A phenylalanine on a loop sits at the centre of this site on the target, a glyoxalase family protein from Pediococcus. The binder is a nanobody, numbered sequentially rather than by an antibody scheme. All structures and binding effects here are computed, and none is measured.

Target: MNIREIDHITLTVADVARSERFYHEVFDMPILTDAPYPGVRAGKQRIYFTTKETQPAIAPAQPTSGSIALSLVAKNPMNEIVNHLKSYFVEIVDEPKQRQGTHGKVQSLLIKDPDGNVVEVANY

Starting nanobody: EVQLVESGGGLVQPGGSLTLSCAASGFTISKYDMAWYRQAPGKKRELVAGIRISGKPLYMDSVKGRFTISRDNAKNSVYLQMNSLRAEDTAVYYCAAREKYDPGYSYWGQGTLVTVSS

Computed backbone of the complex, before any changes:
Amino acid sequence: MNIREIDHITLTVADVARSERFYHEVFDMPILTDAPYPGVRAGKQRIYFTTKETQPAIAPAQPTSGSIALSLVAKNPMNEIVNHLKSYFVEIVDEPKQRQGTHGKVQSLLIKDPDGNVVEVANY
Amino acid sequence: EVQLVESGGGLVQPGGSLTLSCAASGFTISKYDMAWYRQAPGKKRELVAGIRISGKPLYMDSVKGRFTISRDNAKNSVYLQMNSLRAEDTAVYYCAAREKYDPGYSYWGQGTLVTVSS
């Protein structure tokens, strides 16, 4: 077995259109138009959105909104990330500091998305 | 009927001051983050300042130190004190309300024009 990368993830959200707007406007992630599920493109990966009501026949055991923490890597320096989030009136719930990323030390901050998921925004 | 109604706009000389008011009706602002946006001719609407449900303010760098946002939940109103006005502050100013962490705004006002000109 040789796993190369995560292909996509699916989040359970309260409102698909709201989540699409957030990730699209705040993170410049294109809204998917030719995919089997609603979502956005995050680099080479996809984030799909479902609700408790629109789960597939084979679903997570507990499709719960707000239960996810994820980290996004931006190429932007931290001051640009902060200014961008401010311009969208996004609250920074943990201010920029050095953290340990997958590939070494990063500068990163934490925000919450519309469902209360924790989103780290990191720059190596 | 839900409304946000801005007032206090007008013509002012550079270096002057204005106070904008936003009165809400049909809902209570106590459960909303409130914001002031502005739109100059030919430009995109941009955030100027916001104030959280908690009362914590946020200012864009272009207005920080010159503008002060406040909220009065008892009067169901939000204010923007604008000092040291510059020509680049000329715009239509809009009041808006949104739920916490919602990227969309539930309510927008009609706007009030501020012109800074000698």

That residue, target Phe89, is surrounded by the nanobody's Ala35, Leu47, Arg52, Leu58 and Arg98. Nearby, binder Asp61 forms a salt bridge with target Lys86, while CDR3 reaches target Arg18, Arg21, Phe22 and Lys112. Each nanobody mutant is made from and compared with the baseline, the best design so far.

## Mutant 1

What do D33I, L58F and R98K do together?

Result: The mutant scores far below the baseline. All three original residues touch target Phe89, Asp33 only lightly. Leu58 also meets target Lys86, and Arg98 hydrogen-bonds to the backbone of Tyr88 and Phe89. The mutant cannot be placed reliably, and no single mutation can be blamed.

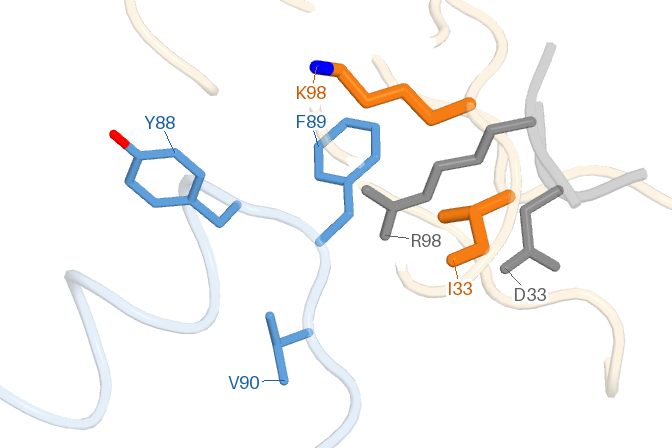
R98K and D33I, with old side chains in gray, new ones in orange, and target Tyr88, Phe89 and Val90 in blue. Only one of the repeated predictions is pictured each time, with dashes for its possible hydrogen bonds; the text goes by what most predictions agree on, which may be fewer bonds.

## Mutant 2

How does the combination G50V, R52Y and Y105W fare?

Result: The modelled interface deteriorates sharply. In the baseline, Gly50 and Tyr105 graze target Phe89, while Arg52 bonds to its backbone and lies against it and Glu91. Crowding around Phe89 is possible, but there is no dependable structure to confirm it.

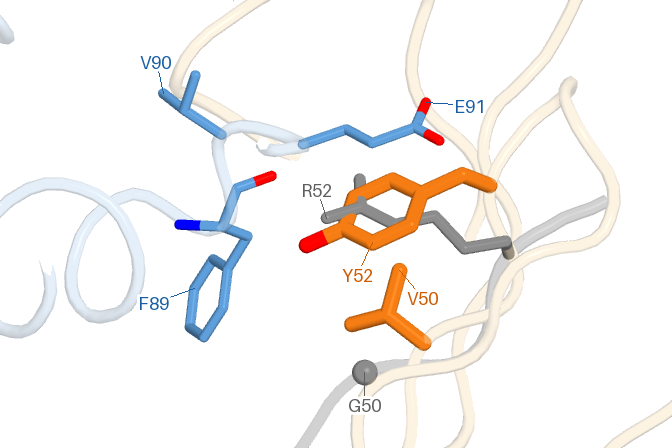
R52Y and G50V beside target Phe89, Val90 and Glu91.

## Mutant 3

What follows from D33R, L58P and Y101F?

Result: Binding is far less likely, by the model. The set reverses a charge near target Phe89, puts proline where leucine meets Lys86 and Phe89, and removes a hydroxyl from the ring touching target Lys112. Their effects cannot be separated, and the new contacts are uncertain.

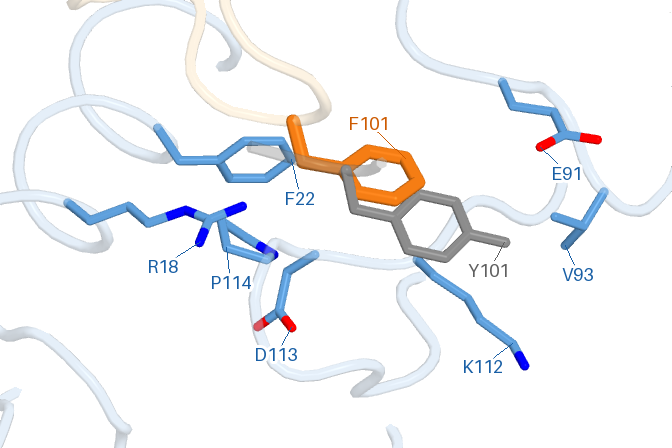
Y101F among target residues including Arg18, Lys112 and Pro114.

## Mutant 4

What does D33L do alone?

Result: It is predicted to be very harmful. Asp33 in CDR1 only brushes target Phe89, yet leucine leaves the nanobody without a convincing fit. A hydrophobic side chain would seem to suit an aromatic neighbour, so the contacts do not explain this loss.

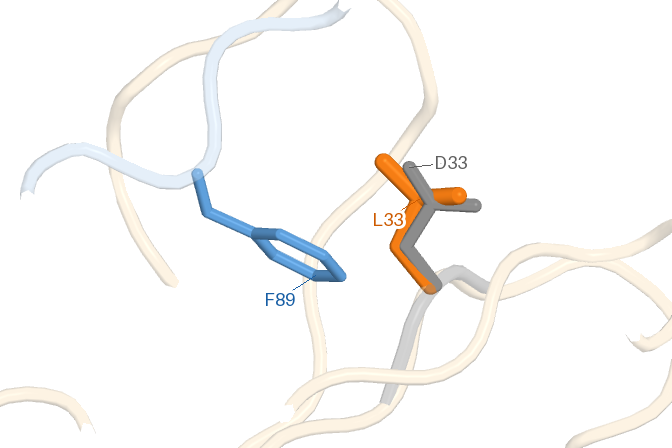
D33L near target Phe89, with the mutant overlaid on the baseline pose.

## Mutant 5

How does R52Q affect the design?

Result: It scores far below the baseline. Arg52 in CDR2 donates a hydrogen bond to the backbone of target Phe89 and rests against Phe89 and Glu91. Shorter, neutral glutamine may cover this loop less well, though its placement is unreliable.

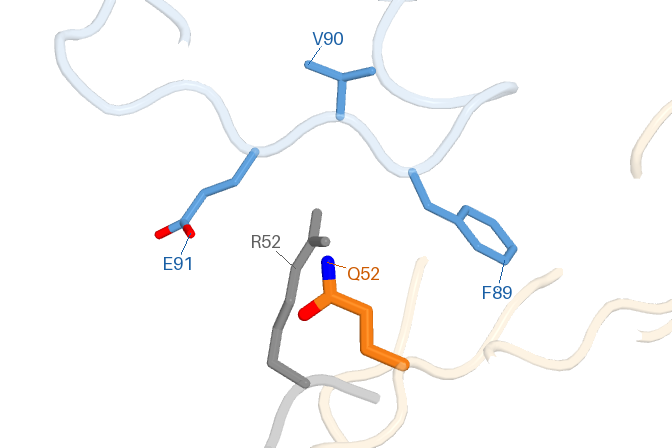
R52Q next to target Phe89, Val90 and Glu91.

## Mutant 6

What happens with G50F, R52Y and R98N?

Result: The modelled interface deteriorates severely, leaving no trustworthy complex. Both arginines that bond to the target backbone around Phe89 are gone, and a large ring replaces glycine beside that residue. Any of these changes could contribute.

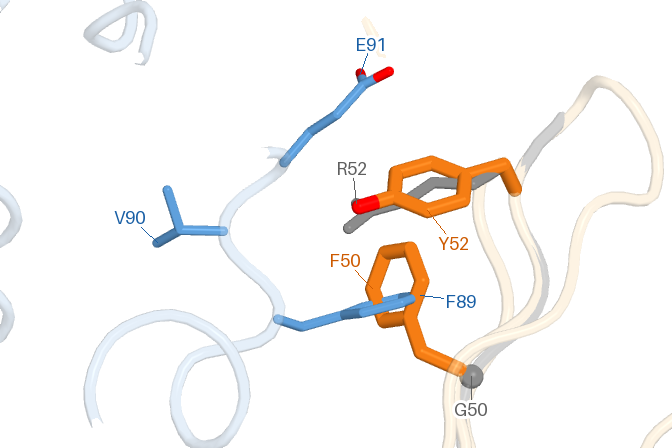
R52Y and G50F superimposed on the baseline pose, by target Phe89, Val90 and Glu91.

## Mutant 7

What is the effect of R98Y?

Result: The mutant is less likely to bind, by the model, and its position is uncertain. Arg98 in CDR3 lies against target Phe89 and bonds to the backbone of Tyr88 and Phe89. Tyrosine offers a flat surface, but its single hydroxyl probably cannot replace the several hydrogen-bond donors of arginine.

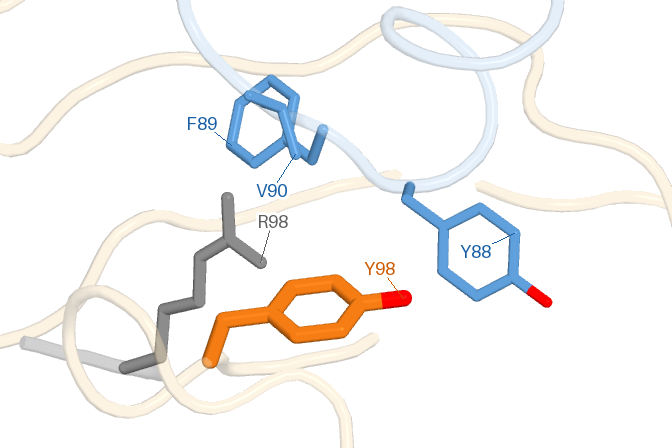
R98Y with target Tyr88, Phe89 and Val90.

## Mutant 8

Where does R52H leave the design?

Result: It scores far below the baseline, with no settled binding mode. Histidine's small polar ring may neither reach the backbone of target Phe89, as arginine does, nor bury enough surface to compensate.

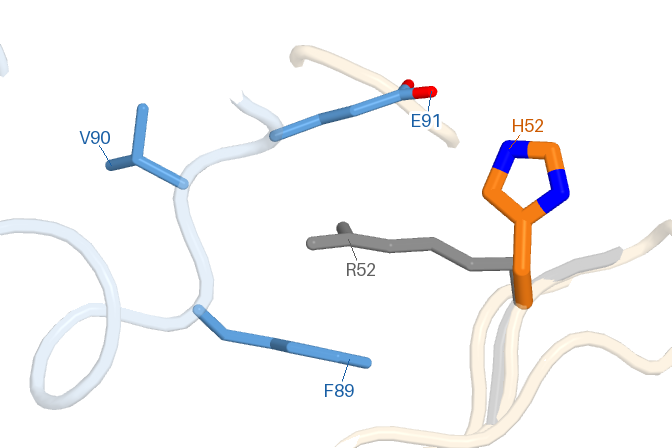
R52H laid onto the baseline pose beside target Phe89, Val90 and Glu91.

## Mutant 9

How does the interface respond to G50M?

Result: In the model, it deteriorates greatly. Gly50 in CDR2 makes only glancing contact with target Phe89. Methionine may fill space that the ring needs, although no reliable structure shows this.

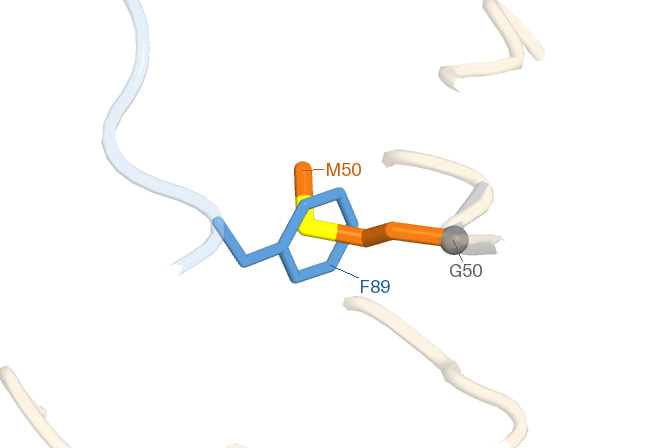
G50M and target Phe89, shown in the baseline pose.

## Mutant 10

What does R52K change?

Result: The model makes binding far less likely and finds no clear fit. Lysine keeps the positive charge near target Glu91 but lacks arginine's flat guanidinium group. Charge alone therefore seems insufficient against the Phe89 loop.

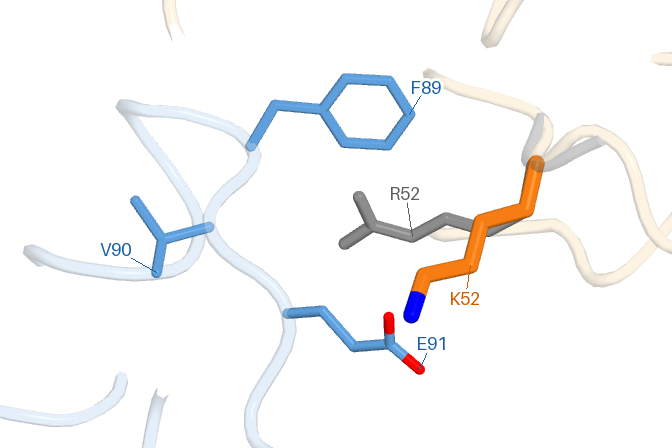
R52K overlaid on the baseline pose, with target Phe89, Val90 and Glu91.

## Mutant 11

How does G50R compare with the baseline?

Result: It scores far below, without a credible placement. Charged arginine and nonpolar methionine both fare badly where glycine skims target Phe89, which suggests that size is the problem.

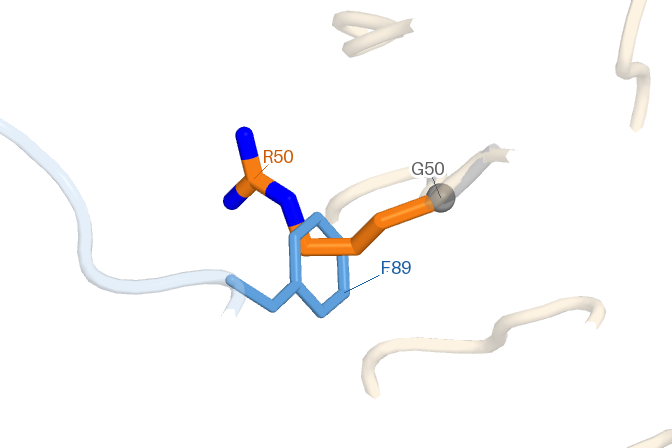
G50R placed in the baseline pose next to target Phe89.

## Mutant 12

What comes of R52F?

Result: The modelled interface improves greatly, and this mutant becomes the baseline. Phe52 gives up arginine's backbone hydrogen bond but keeps contact with target Phe89 and Glu91 and adds Val90. Elsewhere, binder Ser54 gains a hydrogen bond to Glu91, while binder Lys56 bonds to the backbone of target Ile92 and forms a salt bridge with Glu95.

A flat, nonpolar ring plausibly seats CDR2 on this loop better than arginine, glutamine, histidine or lysine. The similar tyrosine appears only alongside other mutations, including replacements of Gly50, so its own effect is unknown.

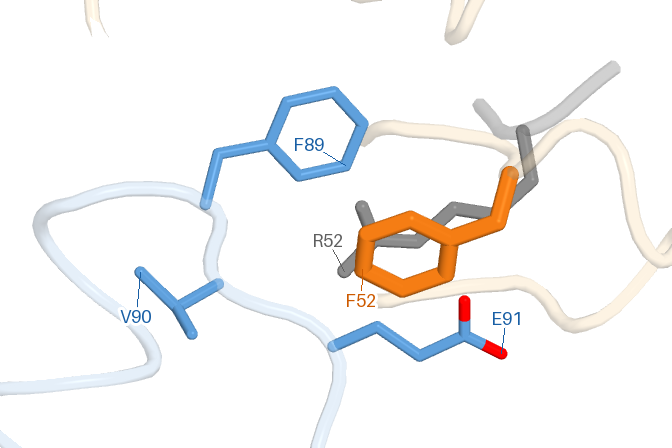
R52F against target Phe89, Val90 and Glu91.

## Mutant 13

What do K31N, K100Q and G104D do as a set?

Result: They are predicted to be helpful, and all three are carried forward. Gly104 in CDR3 hardly reaches target Arg21, whereas Asp104 rests against that helix residue and forms a salt bridge with it. Position 31 has no persistent target contact before or after, and position 100 trades a faint touch on target Pro114 for one on Glu91. The charge pair is the likeliest explanation, but no mutant isolates it.

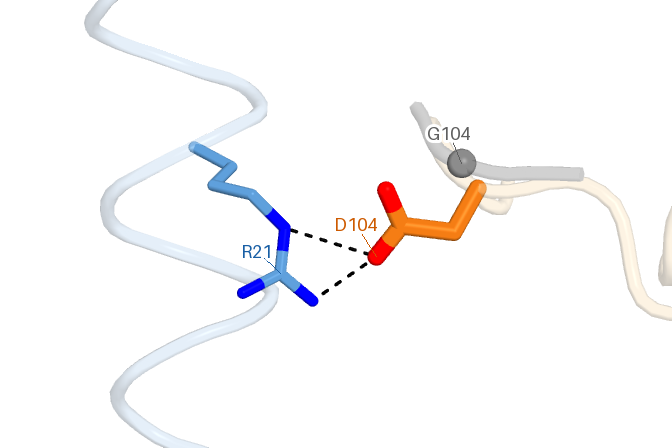
G104D beside target Arg21.

## Mutant 14

How does P103I fare?

Result: It scores above the baseline and is kept. Pro103 in CDR3 touches target Arg18, Arg21, Phe22 and Pro114. Isoleucine retains Phe22 and exchanges the others for Glu25, Val26 and Tyr88. Its branched side chain probably suits this largely hydrophobic helical patch. The gain comes despite the loss of binder Lys56's hydrogen bond to target Ile92.

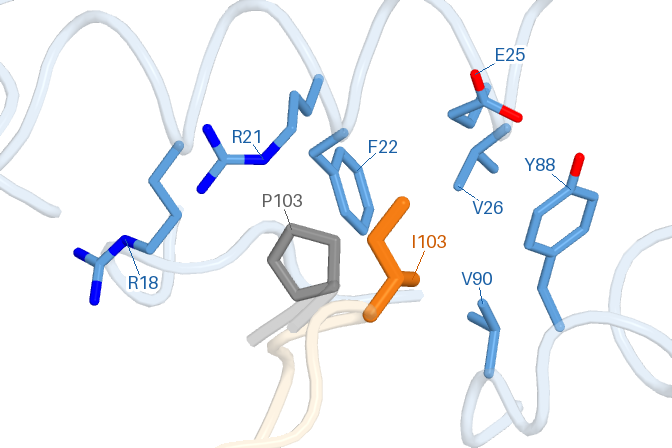
P103I among target residues including Phe22, Glu25, Val26 and Tyr88.

## Mutant 15

What is the effect of Y101K?

Result: The modelled interface deteriorates, so Tyr101 stays. Tyrosine lies against target Lys112, whereas lysine sits against target Arg18, where the like charges probably repel. Binder Asp102 loses contact with Arg18, Ile103 loses target Val26, and binder Lys64 approaches the similarly charged target Lys86. Hydrogen bonds regained by Ser54 and Lys56, to target Glu91 and Ile92 respectively, do not make up the difference.

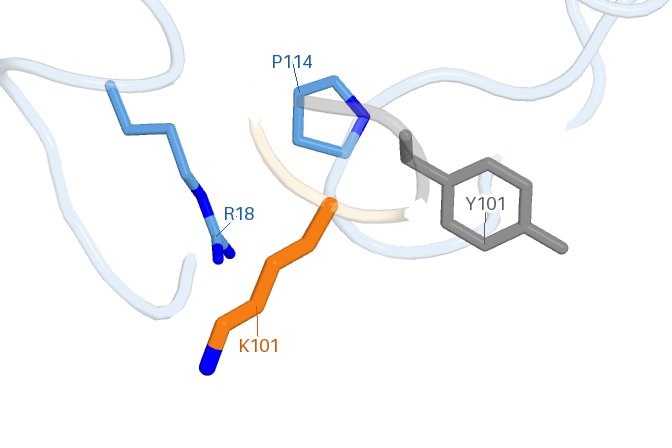
Y101K near target Arg18 and Pro114, with the baseline nanobody laid onto the mutant's pose.

## What the predictions favor

The best design is mutant 14, which carries K31N, R52F, K100Q, P103I and G104D. It scores far above the start, and its interface is predicted with confidence.

Final nanobody: EVQLVESGGGLVQPGGSLTLSCAASGFTISNYDMAWYRQAPGKKRELVAGIFISGKPLYMDSVKGRFTISRDNAKNSVYLQMNSLRAEDTAVYYCAAREQYDIDYSYWGQGTLVTVSS

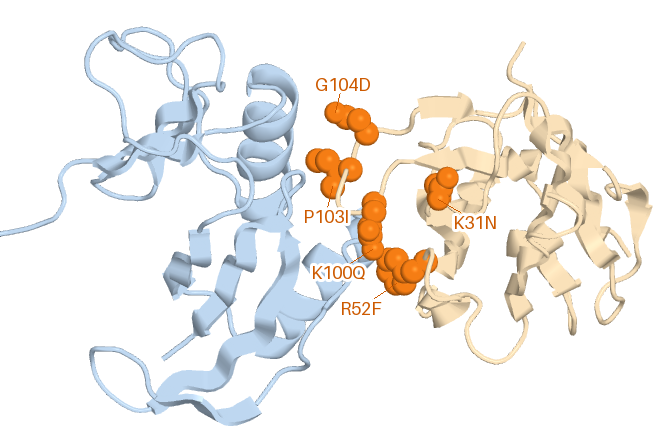
The final complex, with the target pale blue, the nanobody pale orange, and side chains that differ from the start as orange spheres.

The predictions favor a snug pocket around target Phe89, lined by binder Asp33, Ala35, Leu47, Phe52, Leu58 and Arg98. They prefer phenylalanine at 52, glycine at 50, apparently to leave room, and arginine at 98 to bond with the target backbone.

Along the target's helices, they favor a branched hydrophobic side chain at binder position 103 and probably an acid at 104, facing Arg21. Binder Tyr101 against target Lys112, and salt bridges from binder Asp61 and Lys56 to target Lys86 and Glu95, form the rim.

The changes to avoid, by the model, are bulk at 50, leucine at 33, glutamine, histidine or lysine at 52, tyrosine at 98, and a positive charge at 101 near target Arg18.